Editing a minibinder against Nodulation protein W

Our starting design is a 64-residue minibinder with two helices, and it has no reliably predicted position on its target, Nodulation protein W from Methylococcales. Every structure and outcome here comes from computation, with no assay behind it.

The target: MYFYETLPMATLVMGRSDTLCDMSTQPCIFIVDDDSAVRDGLGLVIENAGLAYQAFESAEHFLHTYCPGNPSCLLLDLNMPGMSGLELQAELLRRNIQLSIIFITAAGDVTMKARALKAGAVDFLTKPVPSRLLIERIQAVLQQQALGHRQGDASSP

The starting design: QTLREDLADLIQFIQLAYEYFRDIFRELVKSGDPEEAEEFSRRFFRGLFRRAIRRLRRILRKHA

Here is the predicted structure of the unmutated complex.
């Protein structure tokens, strides 16, 4: 039974015996947004869906802390002080880090949407994001990663 | 950051949480399953209260 493939969400939290976030099979949702209310609001929605997450107030802090390896999804604000969301996306590409990115940003950034998607972002959503839509898109990303991992490992059972 | 600003951040978080609750609750009403709506509401408000109290404790420690 996989953490992100099984419901109900409450039992996912209770059923684990190992250390979270360090296991290669456990997904972790990353939030990068300079607005603390947005980080808490997104965290509440993600936690209620039974998913693990880590939140960061800046792109720089995320880059300093992030360790590749786990299935993951990055919820990324576009406009932040310092390094912007697009700059973070570019830096992850430069480092050859394959991280699925969903941008969550203020309305009116249509030109930036095309650039983000062309650069490989999975989705681009306008705040406030309907909670059902957000969770649906996160779970689709995680499910696709699980299928891709199994298909790439198709020589095994 | 001042006390007033910290309280404004708390209110903003509560407002965002309400918008998220409302979105999901509308969908659950459409489905017509009252047990699912009740369980979601209970879980959601438990998370909301826990986060709000944690923020309040930080505010009290900072400005006490």
């Amino acid at each position: 039974m996989y953490f992100y493939e099984t419901l109900p969400m409450a039992t996912l939290v209770m059923g684990r015996s190992d250390t979270l976030c360090d296991m290669s099979t456990q997904p972790c949702i990353f939030i990068v947004d300079d607005d603390s209310a947005v980080r808490d609001g997104l965290g509440l929605v993600i936690e209620n869906a039974g998913l693990a997450y880590q939140a960061f107030e800046s792109a720089e802090h995320f880059l300093h802390t992030y360790c590749p390896g786990n299935p993951s999804c990055l919820l990324l604000d576009l406009n932040m002080p310092g390094m912007s969301g697009l700059e973070l996306q570019a830096e992850l590409l430069r480092r050859n880090i394959q991280l699925s990115i969903i941008f969550i940003t203020a309305a009116g950034d249509v030109t930036m949407k095309a650039r983000a998607l062309k650069a490989g972002a999975v989705d681009f959503l306008t705040k406030p994001v309907p909670s059902r839509l957000l969770i649906e898109r996160i779970q689709a990303v995680l499910q696709q990663q699980a299928l891709g991992h199994r298909q790439g490992d198709a020589s095994s059972p | 950051q001042t006390l007033r600003e910290d309280l404004a951040d708390l209110i903003q978080f509560i407002q965002l949480a309400y918008e998220y609750f409302r979105d999901i609750f509308r969908e659950l009403v459409k489905s017509g399953d009252p047990e699912e709506a009740e369980e979601f509401s209970r879980r959601f408000f438990r998370g909301l209260f826990r986060r709000a109290i944690r923020r309040l404790r930080r505010i009290l420690r900072k400005h006490a």

Each trial edits the current lead, initially this design, and is compared with it.

Trial 1. We change E to R at position 27, in helix 1, and L to F at position 48, in helix 2. With the start unplaced, neither old residue has contacts to describe. Prediction places the pair above the starting design, making it the current lead. The binder's R27 now grazes the target's R132, and its F48 rests on the target's L44. A larger hydrophobic face against leucine may help, though we cannot divide the credit.

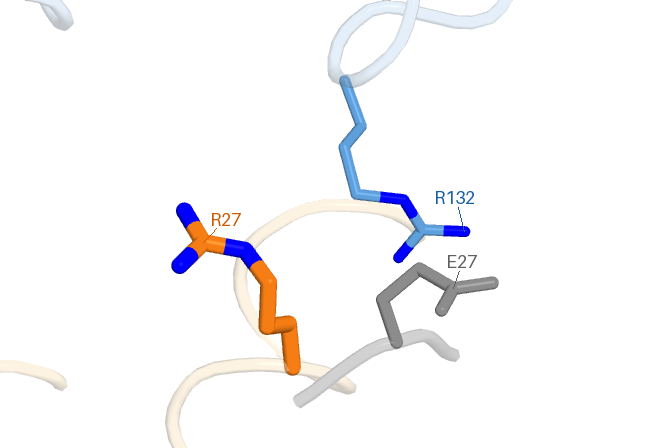
E to R at position 27 beside the target's R132, with the old side chain gray, the new one orange and target residues blue. Dashes in these pictures mark polar contacts in a single prediction; only those that persist from model to model count as bonds in the text.

Trial 2. Next is R to F at position 50, in helix 2, where arginine forms a salt bridge with the target's E47. The edit is predicted to leave affinity about the same, and we keep the current lead. Phenylalanine finds no lasting contact, so this bridge appears dispensable.

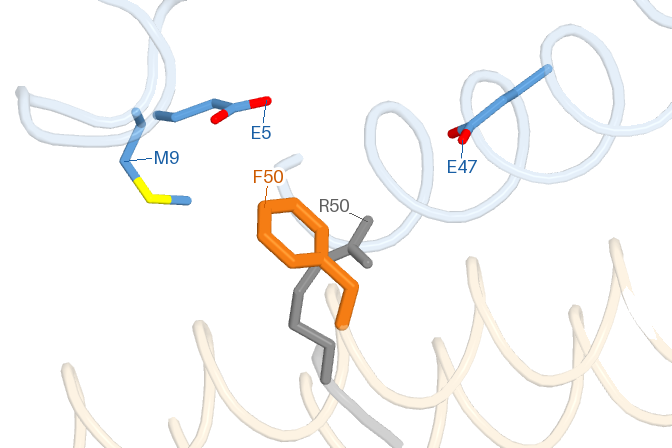
R to F at position 50, with the target's E5, M9 and E47.

Trial 3. We change L to Y at position 16, R to L at position 43 and G to N at position 47. On the target, the leucine packs against V38, the arginine hydrogen-bonds to the backbone of N48, and the glycine skims L44. The predicted binding outlook is strongly negative. The binder can no longer be placed reliably. Tyrosine and asparagine may crowd spots suited to smaller residues, and leucine cannot supply the arginine's hydrogen bond.

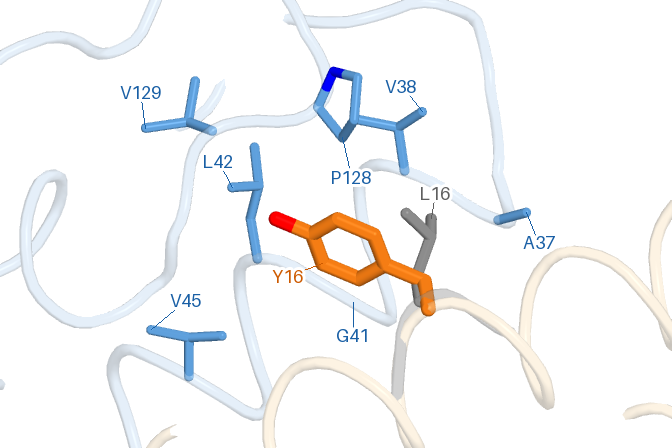
L to Y at position 16, laid onto the earlier pose, near the target's A37, V38, G41 and V45.

Trial 4. Here L to Y at position 16 joins F to L at position 48 and R to I at position 51. The old leucine touches the target's V38, and the phenylalanine its L44. The arginine lies along the target's D40 and L44, pairs with E47 and hydrogen-bonds to Y53. This binder is a weaker predicted hit than the current lead. Its position is uncertain. Tyrosine at 16 is again a suspect, but two other contacting residues change with it.

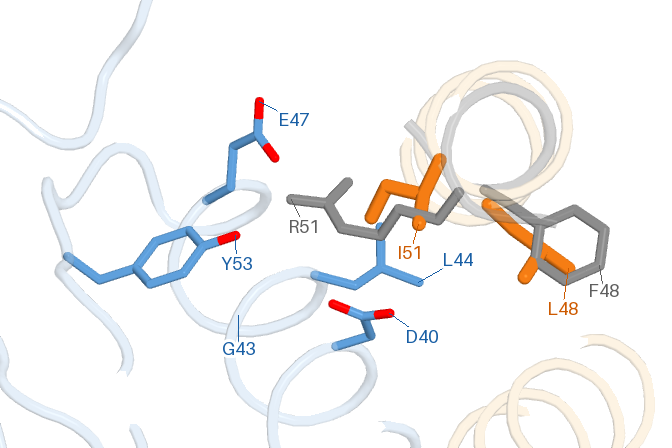
R to I at position 51 and F to L at position 48, with the target's D40, L44, E47 and Y53.

Trial 5. We combine L to Y at position 16, Y to F at position 20 and R to E at position 51. Leucine and arginine start with the contacts just described. The binder's Y20 packs against the target's V45, N48 and S131 and hydrogen-bonds to the V45 backbone. Modelled binding is severely impaired. No dependable pose emerges. Phenylalanine lacks the hydroxyl, and glutamate would face the target's acidic D40 and E47. Still, all three variants with tyrosine at 16 lose their pose, suggesting that it fits poorly.

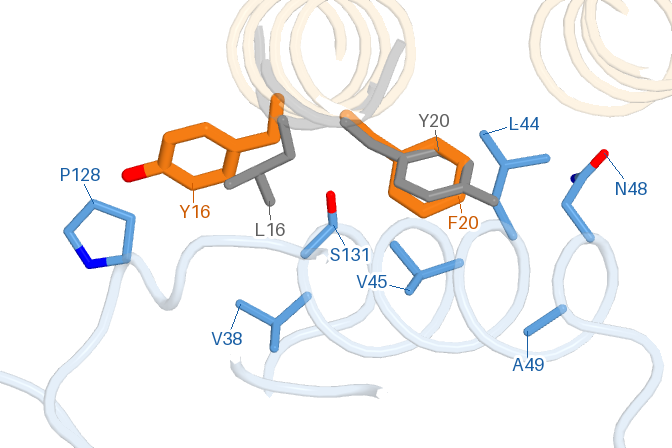
Y to F at position 20 and L to Y at position 16, laid onto the earlier pose, near the target's V38, V45, N48 and S131.

Trial 6. Now we change Q to K at position 12, R to Q at position 43 and R to E at position 55. The glutamine touches the target's A37, and arginine 43 bonds to its N48 backbone. Arginine 55 lies against the target's S36 and A37, hydrogen-bonds to S36 and forms a salt bridge with D40. Prediction suggests these edits may make the binder far less potent. Its placement becomes unreliable. Reversing the charge beside the target's D40 is a plausible cause, though untested alone.

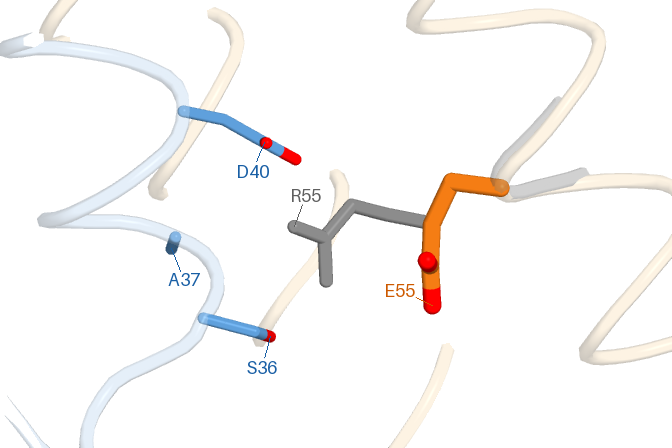
R to E at position 55, laid onto the earlier pose, with the target's S36, A37 and D40.

Trial 7. The edit is D to E at position 23, in helix 1, where aspartate only brushes the target's P130, S131 and R132. Prediction puts it far above the current lead, which it replaces. Glutamate packs against the target's P130 and S131, hydrogen-bonding to the S131 side chain and the backbones of S131 and R132. One extra methylene probably lets the carboxylate reach the start of this target helix, where exposed backbone NH groups welcome negative charge. Elsewhere, the binder's Y20 gains a hydrogen bond to the target's N48, and its R51 gains one to the target's G43 backbone. Binder residues R43 and F44 lose their bonds to N48.

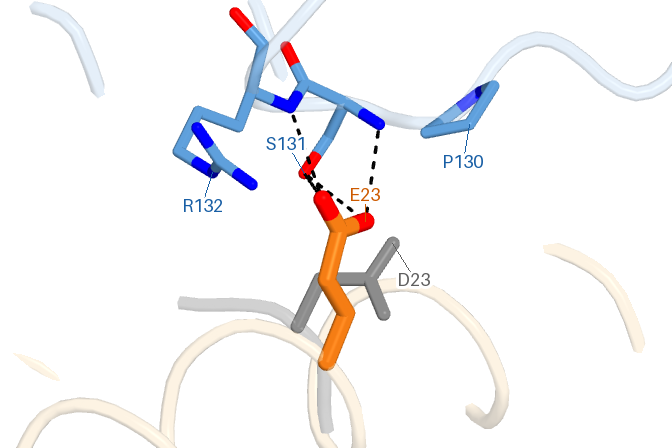
D to E at position 23, with the target's P130, S131 and R132.

Trial 8. We change D to E at position 9 and F to S at position 44. The aspartate grazes the target's S36 and A37, while the phenylalanine packs against the target's L44. The pair is predicted to reduce affinity sharply. The binder has no clear placement. Small, polar serine probably cannot replace an aromatic ring against leucine, although the edit at 9 may contribute.

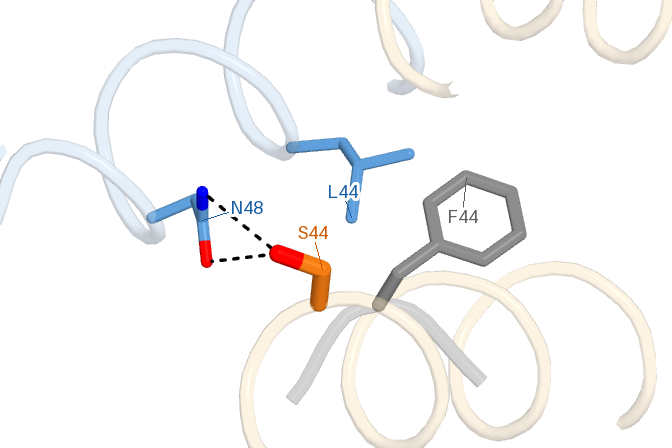
F to S at position 44, with the target's L44 and N48.

Trial 9. We change E to T at position 23, I to H at position 24 and R to V at position 51. The glutamate holds the target's P130 to R132, and the isoleucine skims S131. The arginine contacts the target's D40, G43, L44, E47 and Y53. The computed binding outlook is much poorer. The pose shifts, threonine and histidine make no lasting contact, and valine touches only the target's D40. The binder's F48 gains contact with the target's L44 as its Y20 loses it. Threonine, like aspartate, is probably too short to make the glutamate's bonds.

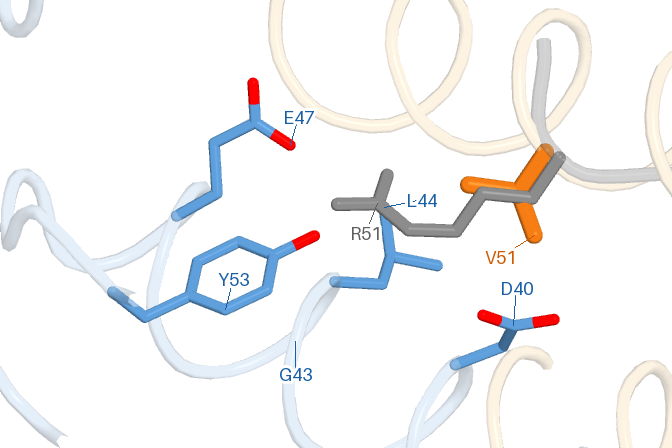
R to V at position 51, with the target's D40, G43, L44, E47 and Y53.

Trial 10. Next come E to Y at position 23, R to Q at position 43 and F to S at position 44. The glutamate bonds to the target's S131 and R132, the arginine now just brushes N48, and the phenylalanine rests on L44. The result is a far weaker predicted hit. No reliable pose remains. Tyrosine has length but no carboxylate, and the ring at 44 is gone too, so either loss could be responsible.

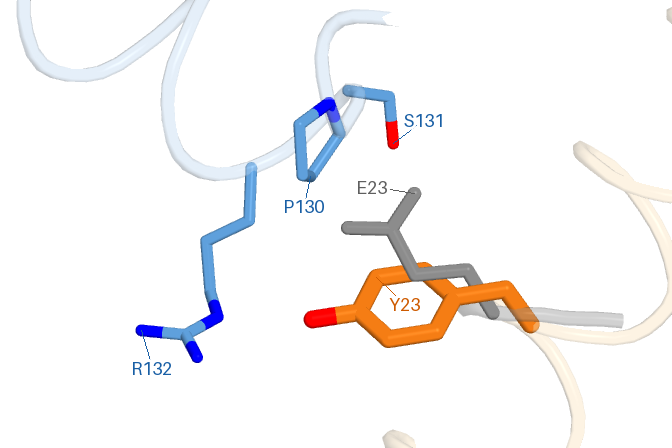
E to Y at position 23, laid onto the earlier pose, with the target's P130, S131 and R132.

Trial 11. We change I to E at position 24, R to S at position 43 and K to E at position 62. The isoleucine lightly touches the target's S131, the arginine lightly touches N48, and the lysine has no stable contact. Predicted binding is improved, and this becomes the current lead. The binder's S43 hydrogen-bonds to the target's N48, its E24 grazes the target's S131 and R132, and position 62 still makes no lasting contact. A compact hydroxyl may suit the asparagine, and an acid may suit the nearby arginine, but no edit is isolated.

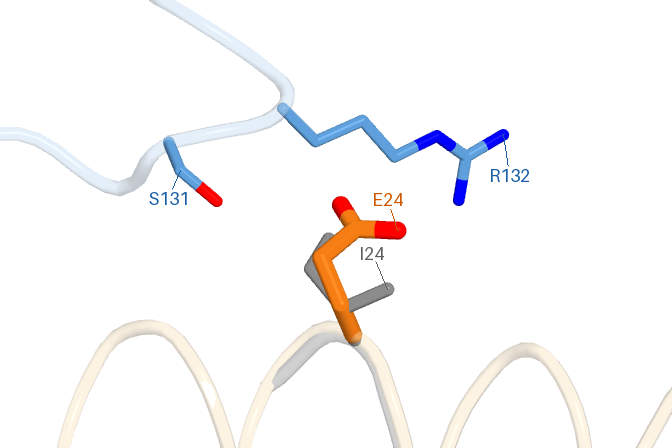
I to E at position 24, with the target's S131 and R132.

Trial 12. We change Y to A at position 20 and F to H at position 44. The tyrosine spans the target's L44, V45, N48 and S131 and hydrogen-bonds to N48, while the phenylalanine also covers L44. By prediction, this may leave a much less potent binder. Its position is unresolved. Alanine removes a broad contact and histidine is more polar than phenylalanine, so both probably cover the target's leucine less well.

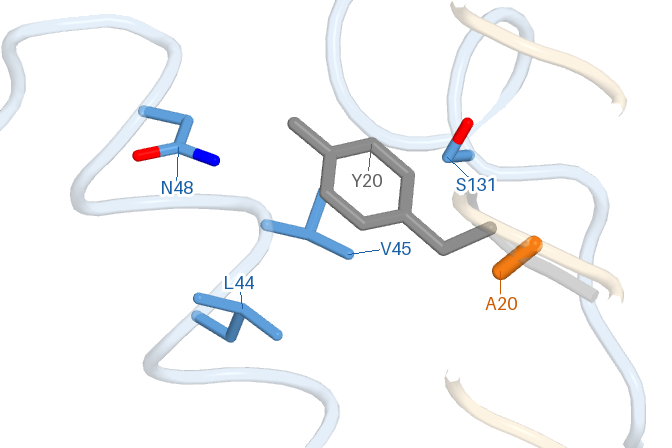
Y to A at position 20, laid onto the earlier pose, with the target's L44, V45, N48 and S131.

Trial 13. We pair S to A at position 41 with F to H at position 44. The serine has no regular target contact, and the phenylalanine sits on the target's L44. Modelling places the pair far below the current lead. The binder again lacks a settled pose. Since the other edit is modest, histidine is the likelier cause, suggesting that this spot needs a hydrophobic residue and not merely a ring.

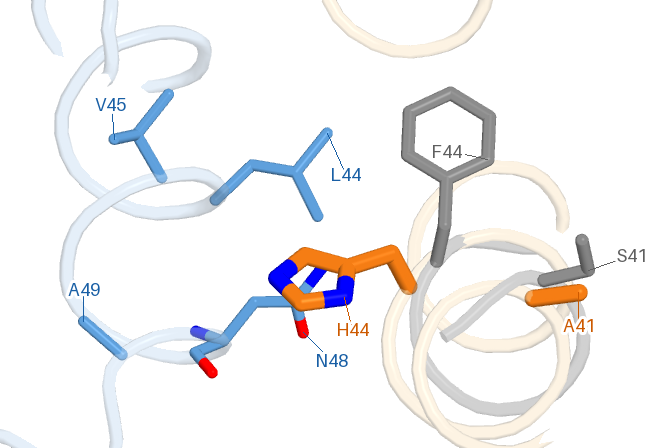
F to H at position 44 and S to A at position 41, laid onto the earlier pose, near the target's L44, V45, N48 and A49.

Trial 14. We change Y to A at position 18 and K to R at position 30, two helix 1 residues without steady target contacts. The pair is predicted to roughly preserve affinity, and the current lead stays. Neither replacement engages the target, which probably explains why even losing a large ring matters little here.

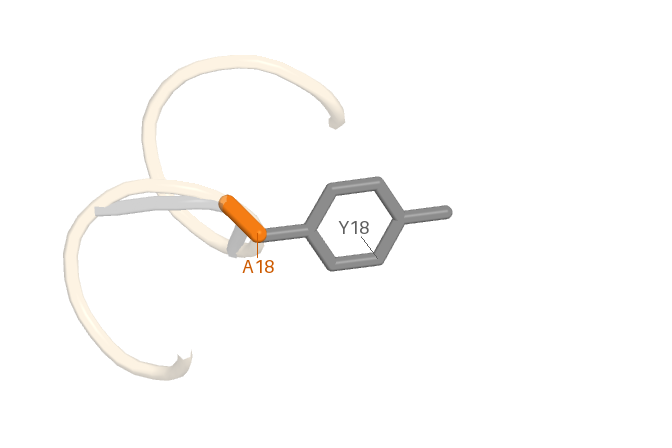
Y to A at position 18, with no target residue close enough to draw.

Trial 15. Now D to S at position 9 accompanies F to H at position 44. The aspartate skims the target's S36 and A37, and the phenylalanine meets its L44. The predicted outlook for binding is heavily unfavorable. We get no trustworthy placement. Histidine at 44 has now fared badly with three different partners, strengthening the case against it while leaving position 9 unresolved.

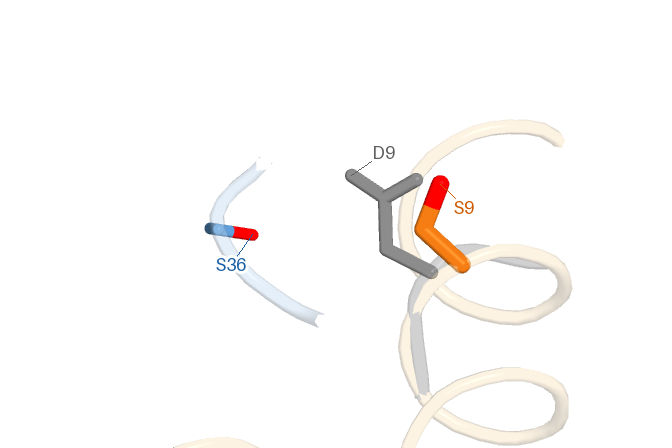
D to S at position 9, laid onto the earlier pose, with the target's S36.

Trial 16. We change K to R at position 30 and R to I at position 51. The lysine has no lasting contact. The arginine packs along the target's D40 and L44, with a salt bridge to E47 and a hydrogen bond to Y53. This is a comparable predicted hit, so the current lead stands. Arginine at 30 stays unengaged, and isoleucine keeps only the packing against the target's D40. The contacts do not explain this tolerance. It suggests that the losses in trials 4 and 9 owe more to their other edits, though those began from earlier leads.

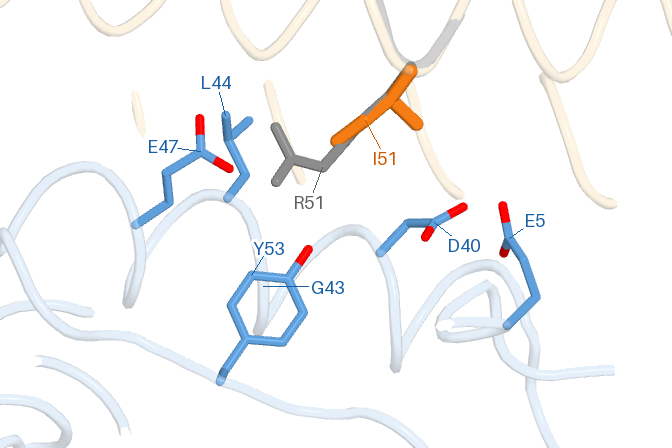
R to I at position 51, with the target's D40, L44, E47 and Y53.

Trial 17. We change L to F at position 16, R to E at position 22 and F to H at position 44. The leucine sits against the target's A37 and V38, the arginine has no stable contact, and the phenylalanine covers the target's L44. Computed binding is greatly impaired. The pose is uncertain. A ring at 16 may crowd the site, as tyrosine may have, but histidine at 44 could account for the result alone.

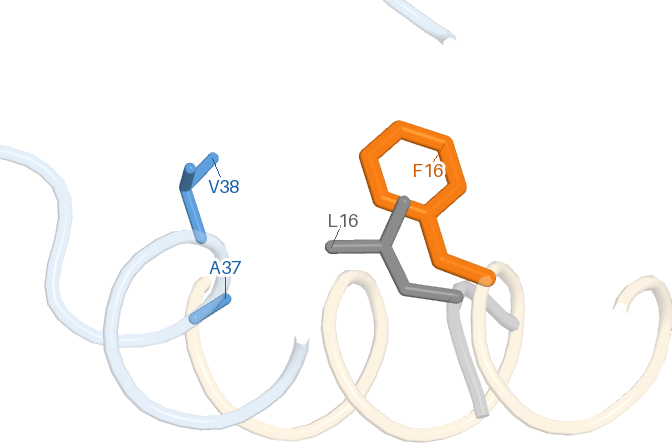
L to F at position 16, laid onto the earlier pose, with the target's A37 and V38.

Trial 18. We change F to R at position 13, A to L at position 17 and R to Y at position 50. The phenylalanine lies across the target's A37, D40, G41 and L44, the alanine grazes L44, and the arginine pairs with E47. The model suggests these edits may cost a great deal of potency. The binder cannot be placed with confidence. Since position 50 tolerated phenylalanine, suspicion falls on helix 1, where arginine may bury a charge and leucine may lack room.

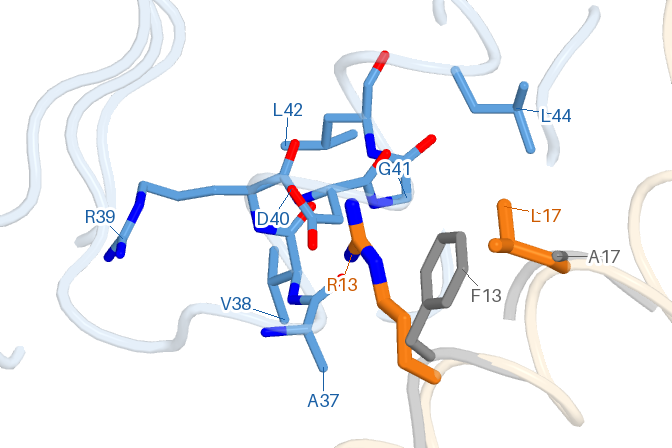
F to R at position 13 and A to L at position 17, laid onto the earlier pose, near the target's A37, D40, G41 and L44.

The best design overall comes from trial 11. It carries E to R at position 27, L to F at 48, D to E at 23, I to E at 24, R to S at 43 and K to E at 62. It has a confidently modelled interface and is predicted to bind far better than the start.

The final design: QTLREDLADLIQFIQLAYEYFREEFRRLVKSGDPEEAEEFSRSFFRGFFRRAIRRLRRILREHA

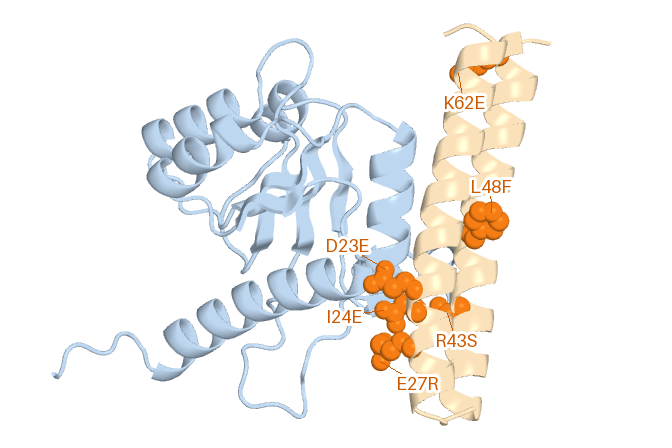
The whole final complex, with the target pale blue, the binder pale orange and side chains that differ from the start as orange spheres.

So what does this target want? The predictions favor hydrophobic cover along its helix from A37 to V45, supplied by the binder's F13, L16, Y20 and F44. The clearest single preference is glutamate at binder position 23, long enough to bond to the backbone of the target's S131 and R132. Hydroxyls on the binder's Y20 and S43 suit the target's N48, while the binder's Q12 hydrogen-bonds to the target's D35.

On the acidic side, the binder's R54 and R55 pair with the target's D40, and its R50 and R51 with the target's E47. Those last two arginines each appear replaceable, as do binder positions 18 and 30. The binder's R27 sits against the target's like-charged R132, so its presence is no evidence that it helps.

The predictions argue against short or uncharged residues at binder position 23 and polar ones at 44. More tentatively, since these edits came in combinations, they disfavor aromatic rings at 16, charge at 13, extra bulk at 17, losing the tyrosine at 20, and acids at 51 or 55 facing the target's own.